# Nanobody mutations at a helical face of rubrerythrin

The starting design is a nanobody that sits across a helical face of its target, a rubrerythrin diiron-binding domain-containing protein from Desulforamulus. Every structure and outcome here is a computed prediction, and none was measured in a laboratory.

Target sequence: MPKITQCKRDEYKGGGEFIVAKLTQKEIQNNLLKQAYDGEVLRQAKYSYLMDIIKDKRLKKLFKVFAMTARGHIAELKQEMQNLDIK

Starting nanobody: QVQLQESGGGLVQAGGSLRLSCAASGNIAGADLTGWYRQAPGKERELVAGINKYGITDYADSVKGRFTISRDNAKNTVYLQMNSLKPEDTAVYYCAVLNPDWSSSDGLYEYWGQGTQVTVSS

Folding the sequences together gives this model.
Amino acid sequence: MPKITQCKRDEYKGGGEFIVAKLTQKEIQNNLLKQAYDGEVLRQAKYSYLMDIIKDKRLKKLFKVFAMTARGHIAELKQEMQNLDIK
Amino acid sequence: QVQLQESGGGLVQAGGSLRLSCAASGNIAGADLTGWYRQAPGKERELVAGINKYGITDYADSVKGRFTISRDNAKNTVYLQMNSLKPEDTAVYYCAVLNPDWSSSDGLYEYWGQGTQVTVSS
């Protein structure tokens, strides 16, 4: 272990809280859940658009399934965000 | 492998109601889409109503407010309650279960019933 790296971290920890870039687990969960939610909203919109314009009947069915799955993920993520009081 | 059997079709006067049932030989609660398609003479088969494993439902615009899909997971059965029926609802109604599956050559397993005729007289 490099002693220089260890000394700097030990010295700073003895002086107080780090001001920069430490995220709590709650902040990490908030950010990841919001990103997942936004991603599913985009996926739902994409599959609905593709389903409307594609003529292949099998692919229309597949994209319908994917769009409804994304709606299910959105509902579950909304519930978890509400359970964790995320806005 | 799932086998689907529709029932409840028939002849009904406009304004009347019918309830279609689809009994599955296996568990359909986890299916990615379970629902009803219909095909009128000279027309393409269209999705009427669907429900997925999350309980999300979707309806064709022409039936919204009149038709309700529901599922009884204990009986492996899906229902279509059809109210305020119109002559344009006349079609063969097919129960379907659709599951994306990577091992399928088409990427989608489709299971279909044989269909039940619904005829709405004016």

Numbering runs sequentially along each chain, without an antibody scheme, and residues belong to the binder unless marked as the target's.

In CDR2, Asn52 hydrogen-bonds to the backbone of target Met68, Tyr54 and Ile56 lie around target Gly72, and Asp58 forms a salt bridge with target Lys64. CDR1 rests on target Val65 and Met68. CDR3 covers the helix from target Arg58 to Phe66, with Glu110 paired to target Lys61.

## Trial 1: Asn52Ser, Thr57Ser

Asn52Ser with Thr57Ser ranks far lower than the starting design, which remains the baseline. No reliable pose emerges. Serine may be too short for the bond Asn52 makes to target Met68, though neither mutation is tested alone.

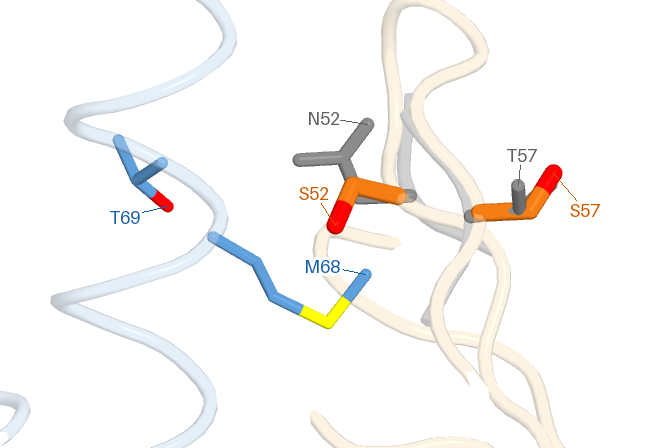
Asn52Ser and Thr57Ser overlaid on the baseline pose near target Met68 and Thr69, with old side chains gray, new ones orange and target residues blue. Here and below, any dashes link polar atoms that lie close in one sampled model; the text follows the consensus of the predictions, so the two can differ.

## Trial 2: Tyr54Arg

Tyr54Arg is predicted to be very harmful. Tyrosine covers target Thr69, Gly72, His73 and Glu76 and hydrogen-bonds to the histidine, whereas the variant cannot be placed with confidence. Glycine leaves an open patch on a helix, which probably suits a flat ring better than a flexible, charged chain.

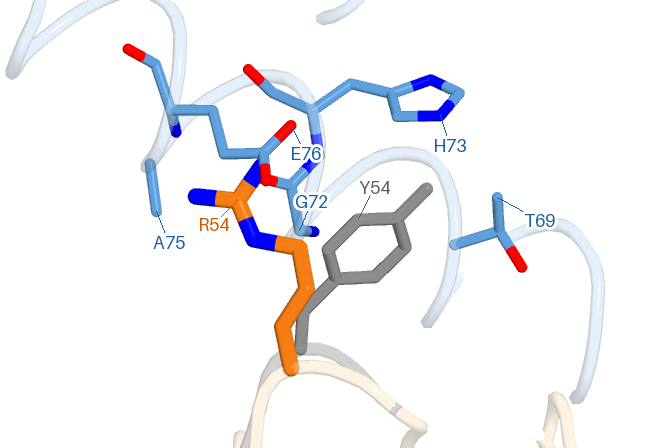
Tyr54Arg overlaid on the baseline pose near target Gly72, His73 and Glu76.

## Trial 3: Thr57Ile

Thr57Ile is predicted to be harmless but brings no gain, so it is not kept. Both residues hydrogen-bond to target Arg71 through their backbone, which likely explains why the side chain matters little.

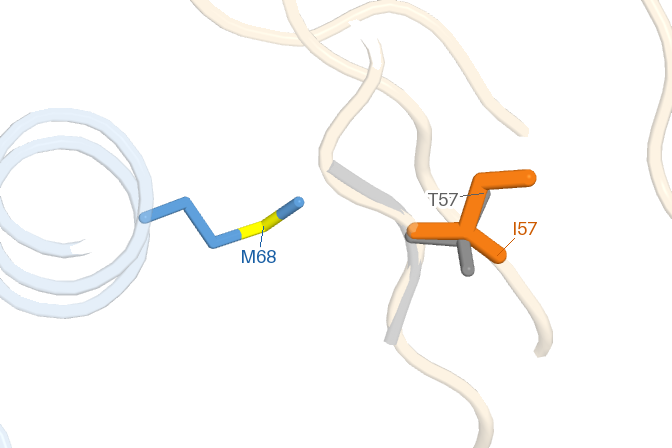
Thr57Ile beside target Met68.

## Trial 4: Lys53Arg, Tyr54Phe, Thr57Ile, Asp106Glu

These mutations together come out ahead in the prediction and become the baseline. Phe54 keeps the ring's packing without the hydrogen bond to target His73, so that bond appears dispensable. Arg53 now grazes target Thr69 and His73, Ile57 keeps its backbone bond, and Glu106 lacks the aspartate's steady hold on target Arg58. The contacts do not explain the gain, and no single mutation can be credited.

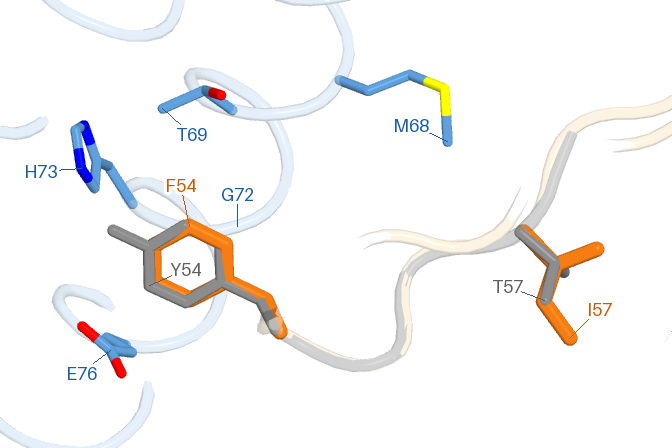
Tyr54Phe and Thr57Ile with target Met68, Thr69, Gly72, His73 and Glu76.

## Trial 5: Asp32Arg, Asn52Tyr, Ile56Thr, Leu98Ile

The predicted effect of this set is strongly negative, and the pose becomes uncertain. Asp32 and Leu98 both rest on target Val65, while Asn52 and Ile56 hold target Met68, Arg71 and Gly72. Several contacts are disturbed at once, so the cause cannot be isolated.

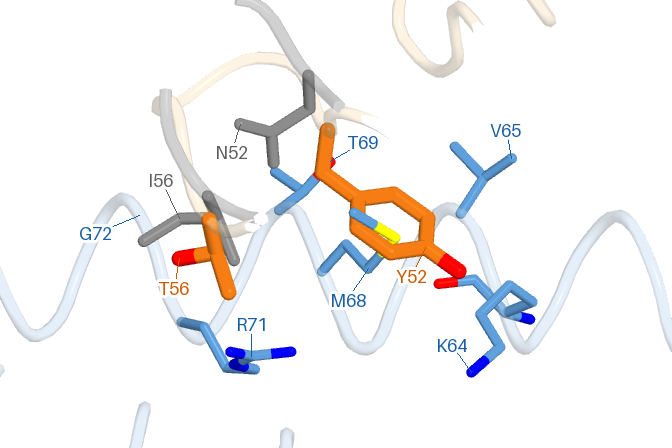
Ile56Thr and Asn52Tyr overlaid on the baseline pose near target Met68, Arg71 and Gly72.

## Trial 6: Tyr109Thr

With Tyr109Thr, the nanobody is predicted to bind more tightly, and the mutation is carried forward. Neither the large ring nor the small threonine at this CDR3 position touches the target steadily. An effect on loop shape is possible, but the contacts offer no explanation.

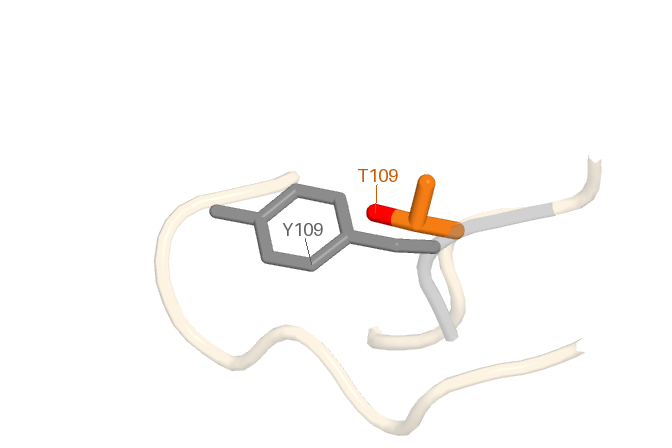
Tyr109Thr, with no target residue near enough to draw.

## Trial 7: Phe54Arg, Ser103Asp

Phe54Arg with Ser103Asp falls far behind in the prediction and has no dependable pose. Ser103 in CDR3 makes no lasting contact, so losing the ring over target Gly72 is the likelier cause, in line with trial 2.

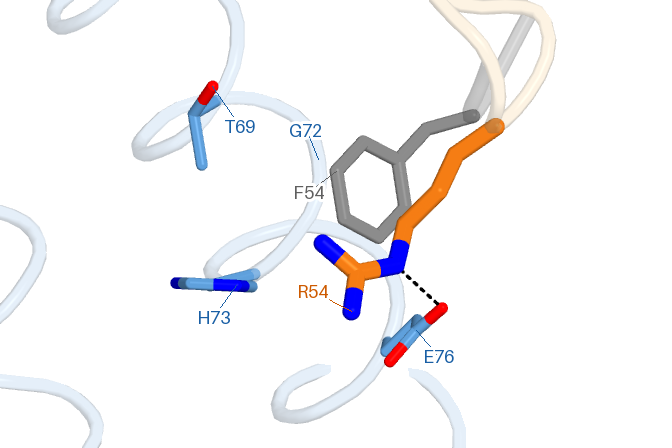
Phe54Arg with target Thr69, Gly72, His73 and Glu76.

## Trial 8: Pro100Val, Gly107Glu

Pro100Val with Gly107Glu ranks higher, and both join the baseline. Val100 retains the proline's packing on target Val65 and Phe66, but both mutated positions leave target Leu62. Trp102 now lies against target Val65 and Thr69, Glu106 settles on target Phe66 rather than Arg58, and Leu33 releases target Val65. Replacing proline and glycine alters backbone preferences, so a reshaped CDR3 may be bringing the tryptophan into play. Either mutation could be responsible.

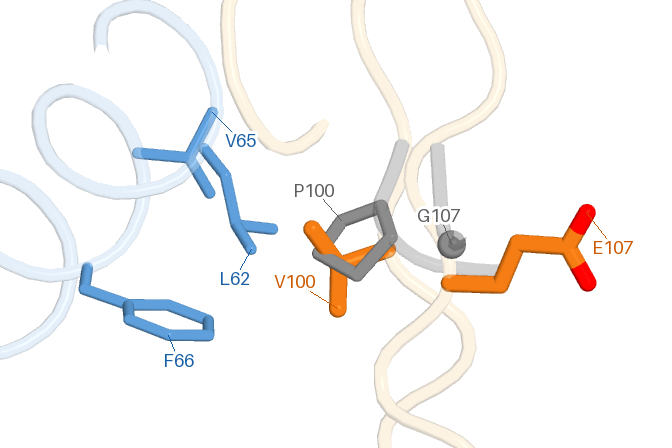
Pro100Val and Gly107Glu with target Leu62, Val65 and Phe66.

## Trial 9: Asp32Glu, Leu33Ile, Ile51Leu, Glu106Trp

This combination is predicted to bind much more weakly. Glu32 and Leu51 keep the earlier contacts, and Ile33 adds target Lys64 and Val65. In CDR3, however, Trp106 only brushes the helix, while Val100, Trp102 and Leu108 lose target Phe66, Thr69 and Leu62 respectively. The loosened CDR3 may outweigh the extra CDR1 packing.

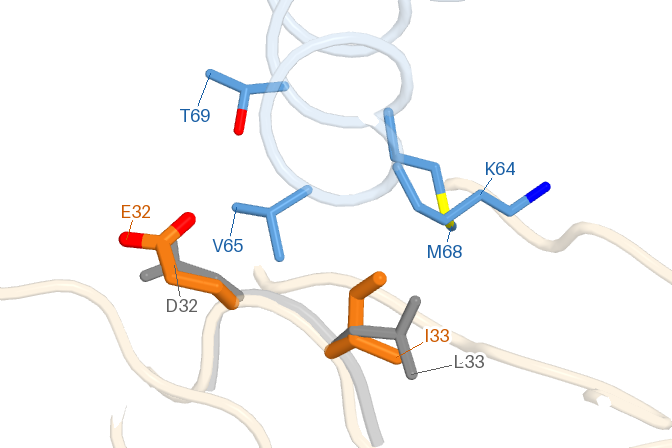
Leu33Ile and Asp32Glu with target Lys64, Val65, Met68 and Thr69.

## Trial 10: Leu33Tyr, Asn52Thr, Arg53Ser, Glu110Asp

Together these mutations rank far lower, with no trustworthy placement. Leu33 and Asn52 both engage target Met68, and Glu110 pairs with target Lys61. Added bulk at position 33, altered bonding geometry at 52 or a shorter acid at 110 could each contribute.

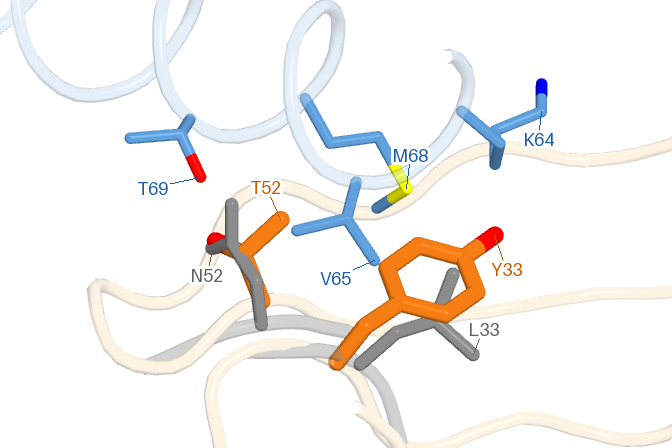
Leu33Tyr and Asn52Thr overlaid on the baseline pose near target Val65 and Met68.

## Trial 11: Ile51Phe, Ile56Tyr

Ile51Phe with Ile56Tyr has a large negative predicted effect. Position 51 still only skims target Met68, while Tyr56 trades target Gly72 for Met68. Target Arg71 loses both its bond to the Ile57 backbone and a salt bridge with Asp58, suggesting that the bulkier rings displace CDR2.

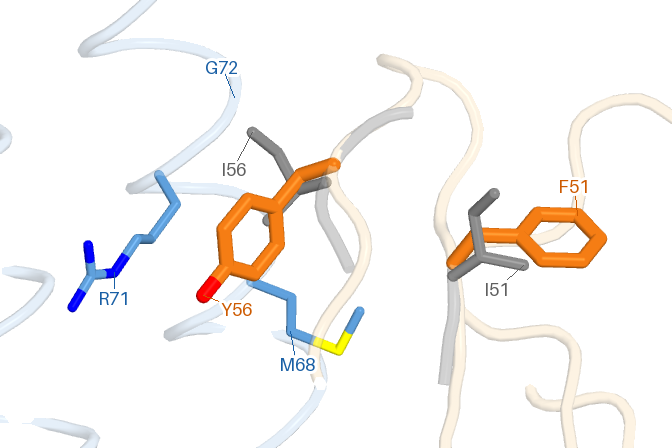
Ile56Tyr and Ile51Phe with target Met68, Arg71 and Gly72.

## Trial 12: Gly50Ser, Phe54Pro, Ile57Met, Leu108Trp

The prediction puts this set far behind and leaves its pose unresolved. Proline removes the ring at position 54 and constrains the backbone, and tryptophan may not fit where Leu108 meets target Lys61 and Leu62. Their shares of the loss are unknown.

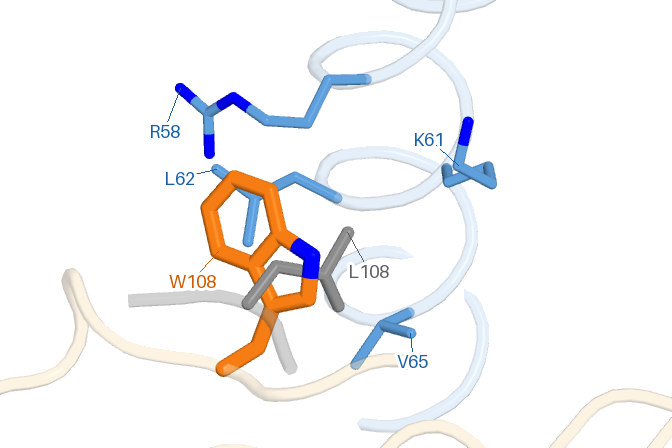
Leu108Trp overlaid on the baseline pose near target Arg58, Lys61, Leu62 and Val65.

## Trial 13: Asn52Phe

Asn52Phe alone is predicted to be very harmful. The ring lies against target Lys64 and Met68 but cannot replace the amide's hydrogen bond. Leu33, Phe54 and Ile57 also lose contacts with target Met68, Thr69 and Arg71 respectively, so the asparagine seems to help seat its neighbors.

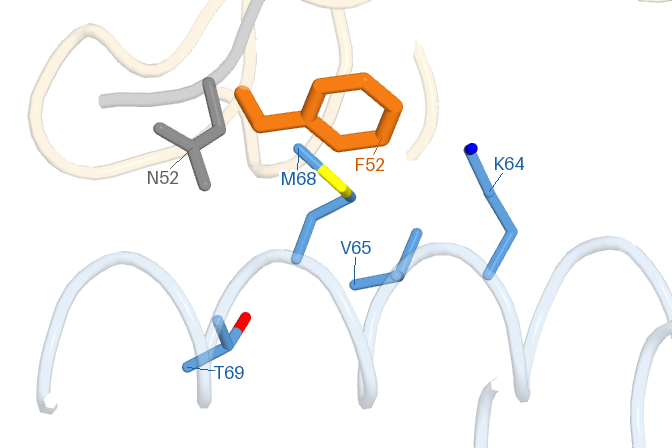
Asn52Phe with target Lys64, Val65, Met68 and Thr69.

## Trial 14: Asn52Asp, Arg53Lys

Asn52Asp with Arg53Lys ranks far below the baseline. Position 53 stays marginal, while Asp52 exchanges the bond to target Met68 for a salt bridge with target Arg71. Ile57 loses its bond to that arginine, and Ile56 and framework Leu47 come off target Gly72 and Lys64. The new charge pair apparently costs more than it supplies.

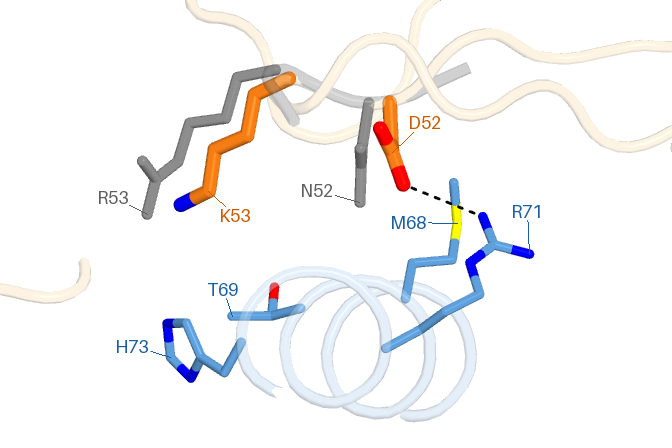
Asn52Asp and Arg53Lys with target Met68, Thr69, Arg71 and His73.

## Trial 15: Glu106Asp

Glu106Asp comes out about level in the prediction, and glutamate stays. Either acid rests on target Phe66, so the difference in length seems unimportant.

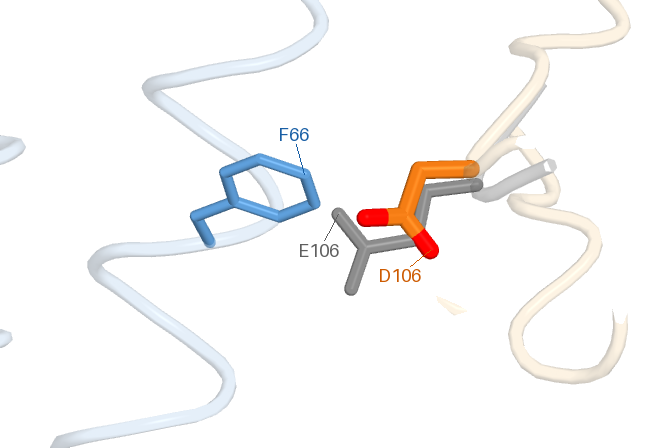
Glu106Asp beside target Phe66.

## Trial 16: Ile57Val

The predicted effect of Ile57Val is neutral, and the baseline is unchanged. The backbone bond to target Arg71 persists, as it does with threonine.

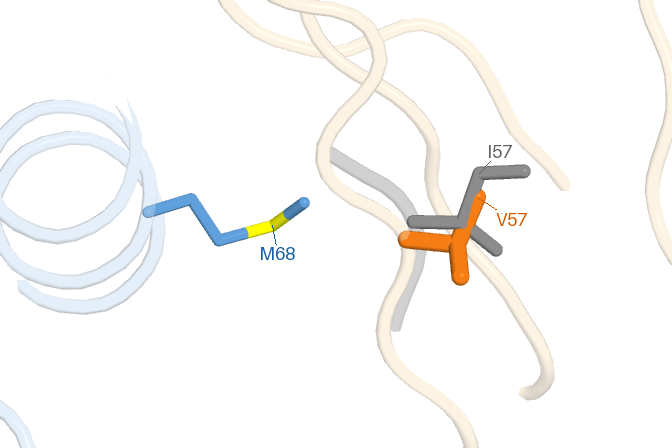
Ile57Val beside target Met68.

## Trial 17: Gly50Glu, Ile56Thr

With Gly50Glu and Ile56Thr, the design is predicted to bind far more weakly. Glu50 gains a salt bridge with target Lys64, but Thr56 shifts from target Gly72 to Met68. Leu47, Leu98 and Val100 lose target Lys64, Val65 and Phe66 respectively, despite some new packing nearby. A long side chain in place of glycine may shift the whole binder, although the threonine could also be responsible.

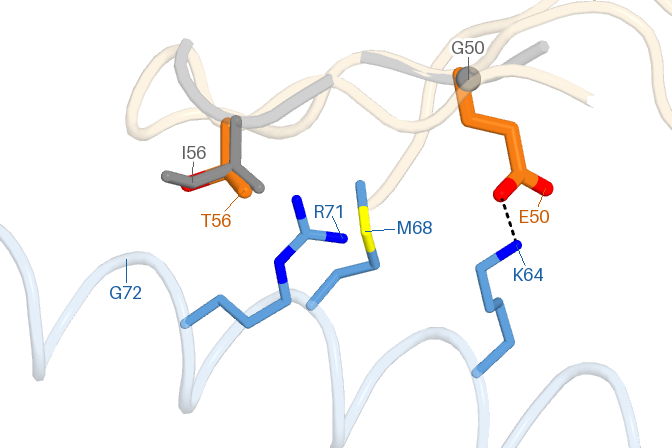
Ile56Thr and Gly50Glu with target Lys64, Met68, Arg71 and Gly72.

## Trial 18: Asn52Asp

Asn52Asp by itself ranks far lower. The salt bridge to target Arg71 and the losses of trial 14 recur, so they do not require Arg53Lys. Aspartate matches asparagine in size but lacks its hydrogen-bond donor, which the backbone of target Met68 probably needs.

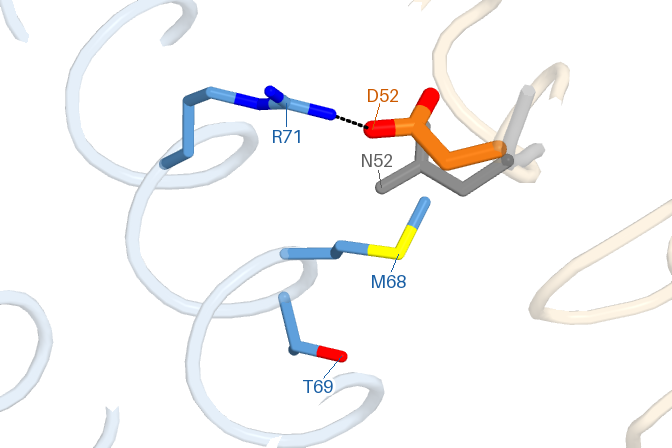
Asn52Asp with target Met68, Thr69 and Arg71.

## Trial 19: Asn52Asp, Phe54Arg, Ile56Thr, Ile57Thr

This group is predicted to be very harmful. Arg54 bonds to target His73 and pairs with target Glu76, but Asp52 loses the bond to target Met68 and Thr56 leaves target Gly72. Val100 and Trp102 also lose packing. The result fits the earlier losses with Asp52 or Arg54 alone.

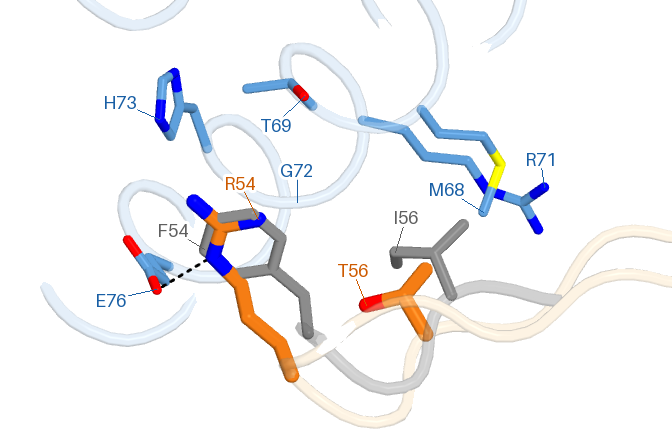
Phe54Arg and Ile56Thr with target Arg71, Gly72, His73 and Glu76.

## The resulting design

The best design is the baseline set in trial 8, carrying Lys53Arg, Tyr54Phe, Thr57Ile, Pro100Val, Asp106Glu, Gly107Glu and Tyr109Thr. It ranks far higher than the start, and its interface is predicted with confidence.

Final nanobody: QVQLQESGGGLVQAGGSLRLSCAASGNIAGADLTGWYRQAPGKERELVAGINRFGIIDYADSVKGRFTISRDNAKNTVYLQMNSLKPEDTAVYYCAVLNVDWSSSEELTEYWGQGTQVTVSS

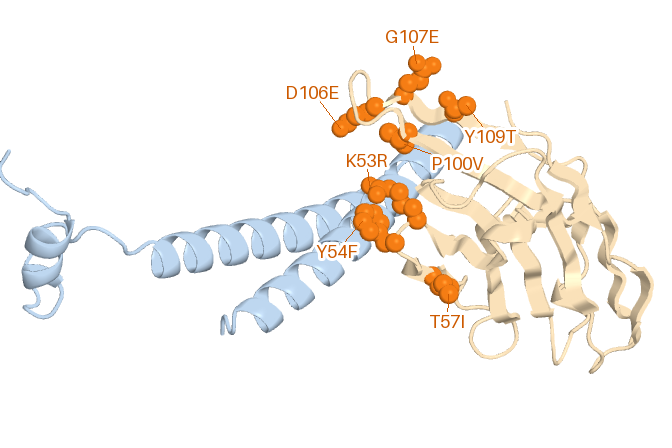
The final complex, with the target pale blue, the binder pale orange and side chains that differ from the start as orange spheres.

## What this target wants from a binder

The predictions favor a closely fitted CDR2, with asparagine at 52 bonding to the backbone of target Met68 and an aromatic ring at 54 over target Gly72. Isoleucine at 56 appears preferred against target Arg71 and Gly72, though it is never changed alone. Position 57 works through its backbone and accepts threonine, isoleucine or valine.

Further along the helix, the favored design covers target Leu62, Val65, Phe66 and Met68 with the hydrophobic Leu33, Leu98, Val100, Trp102 and Leu108. Acids flank this patch, with Asp58 meeting target Lys64 and Arg71, and Glu110 meeting target Lys61. Either acid serves at 106, and threonine is favored over tyrosine at 109 despite making no steady contact.

The predictions argue against replacing Asn52 or putting arginine at 54 and, less certainly, against added bulk at 50, 51, 56, 106 or 108. They also give no reward for a new salt bridge that comes at the expense of existing backbone hydrogen bonds or close packing.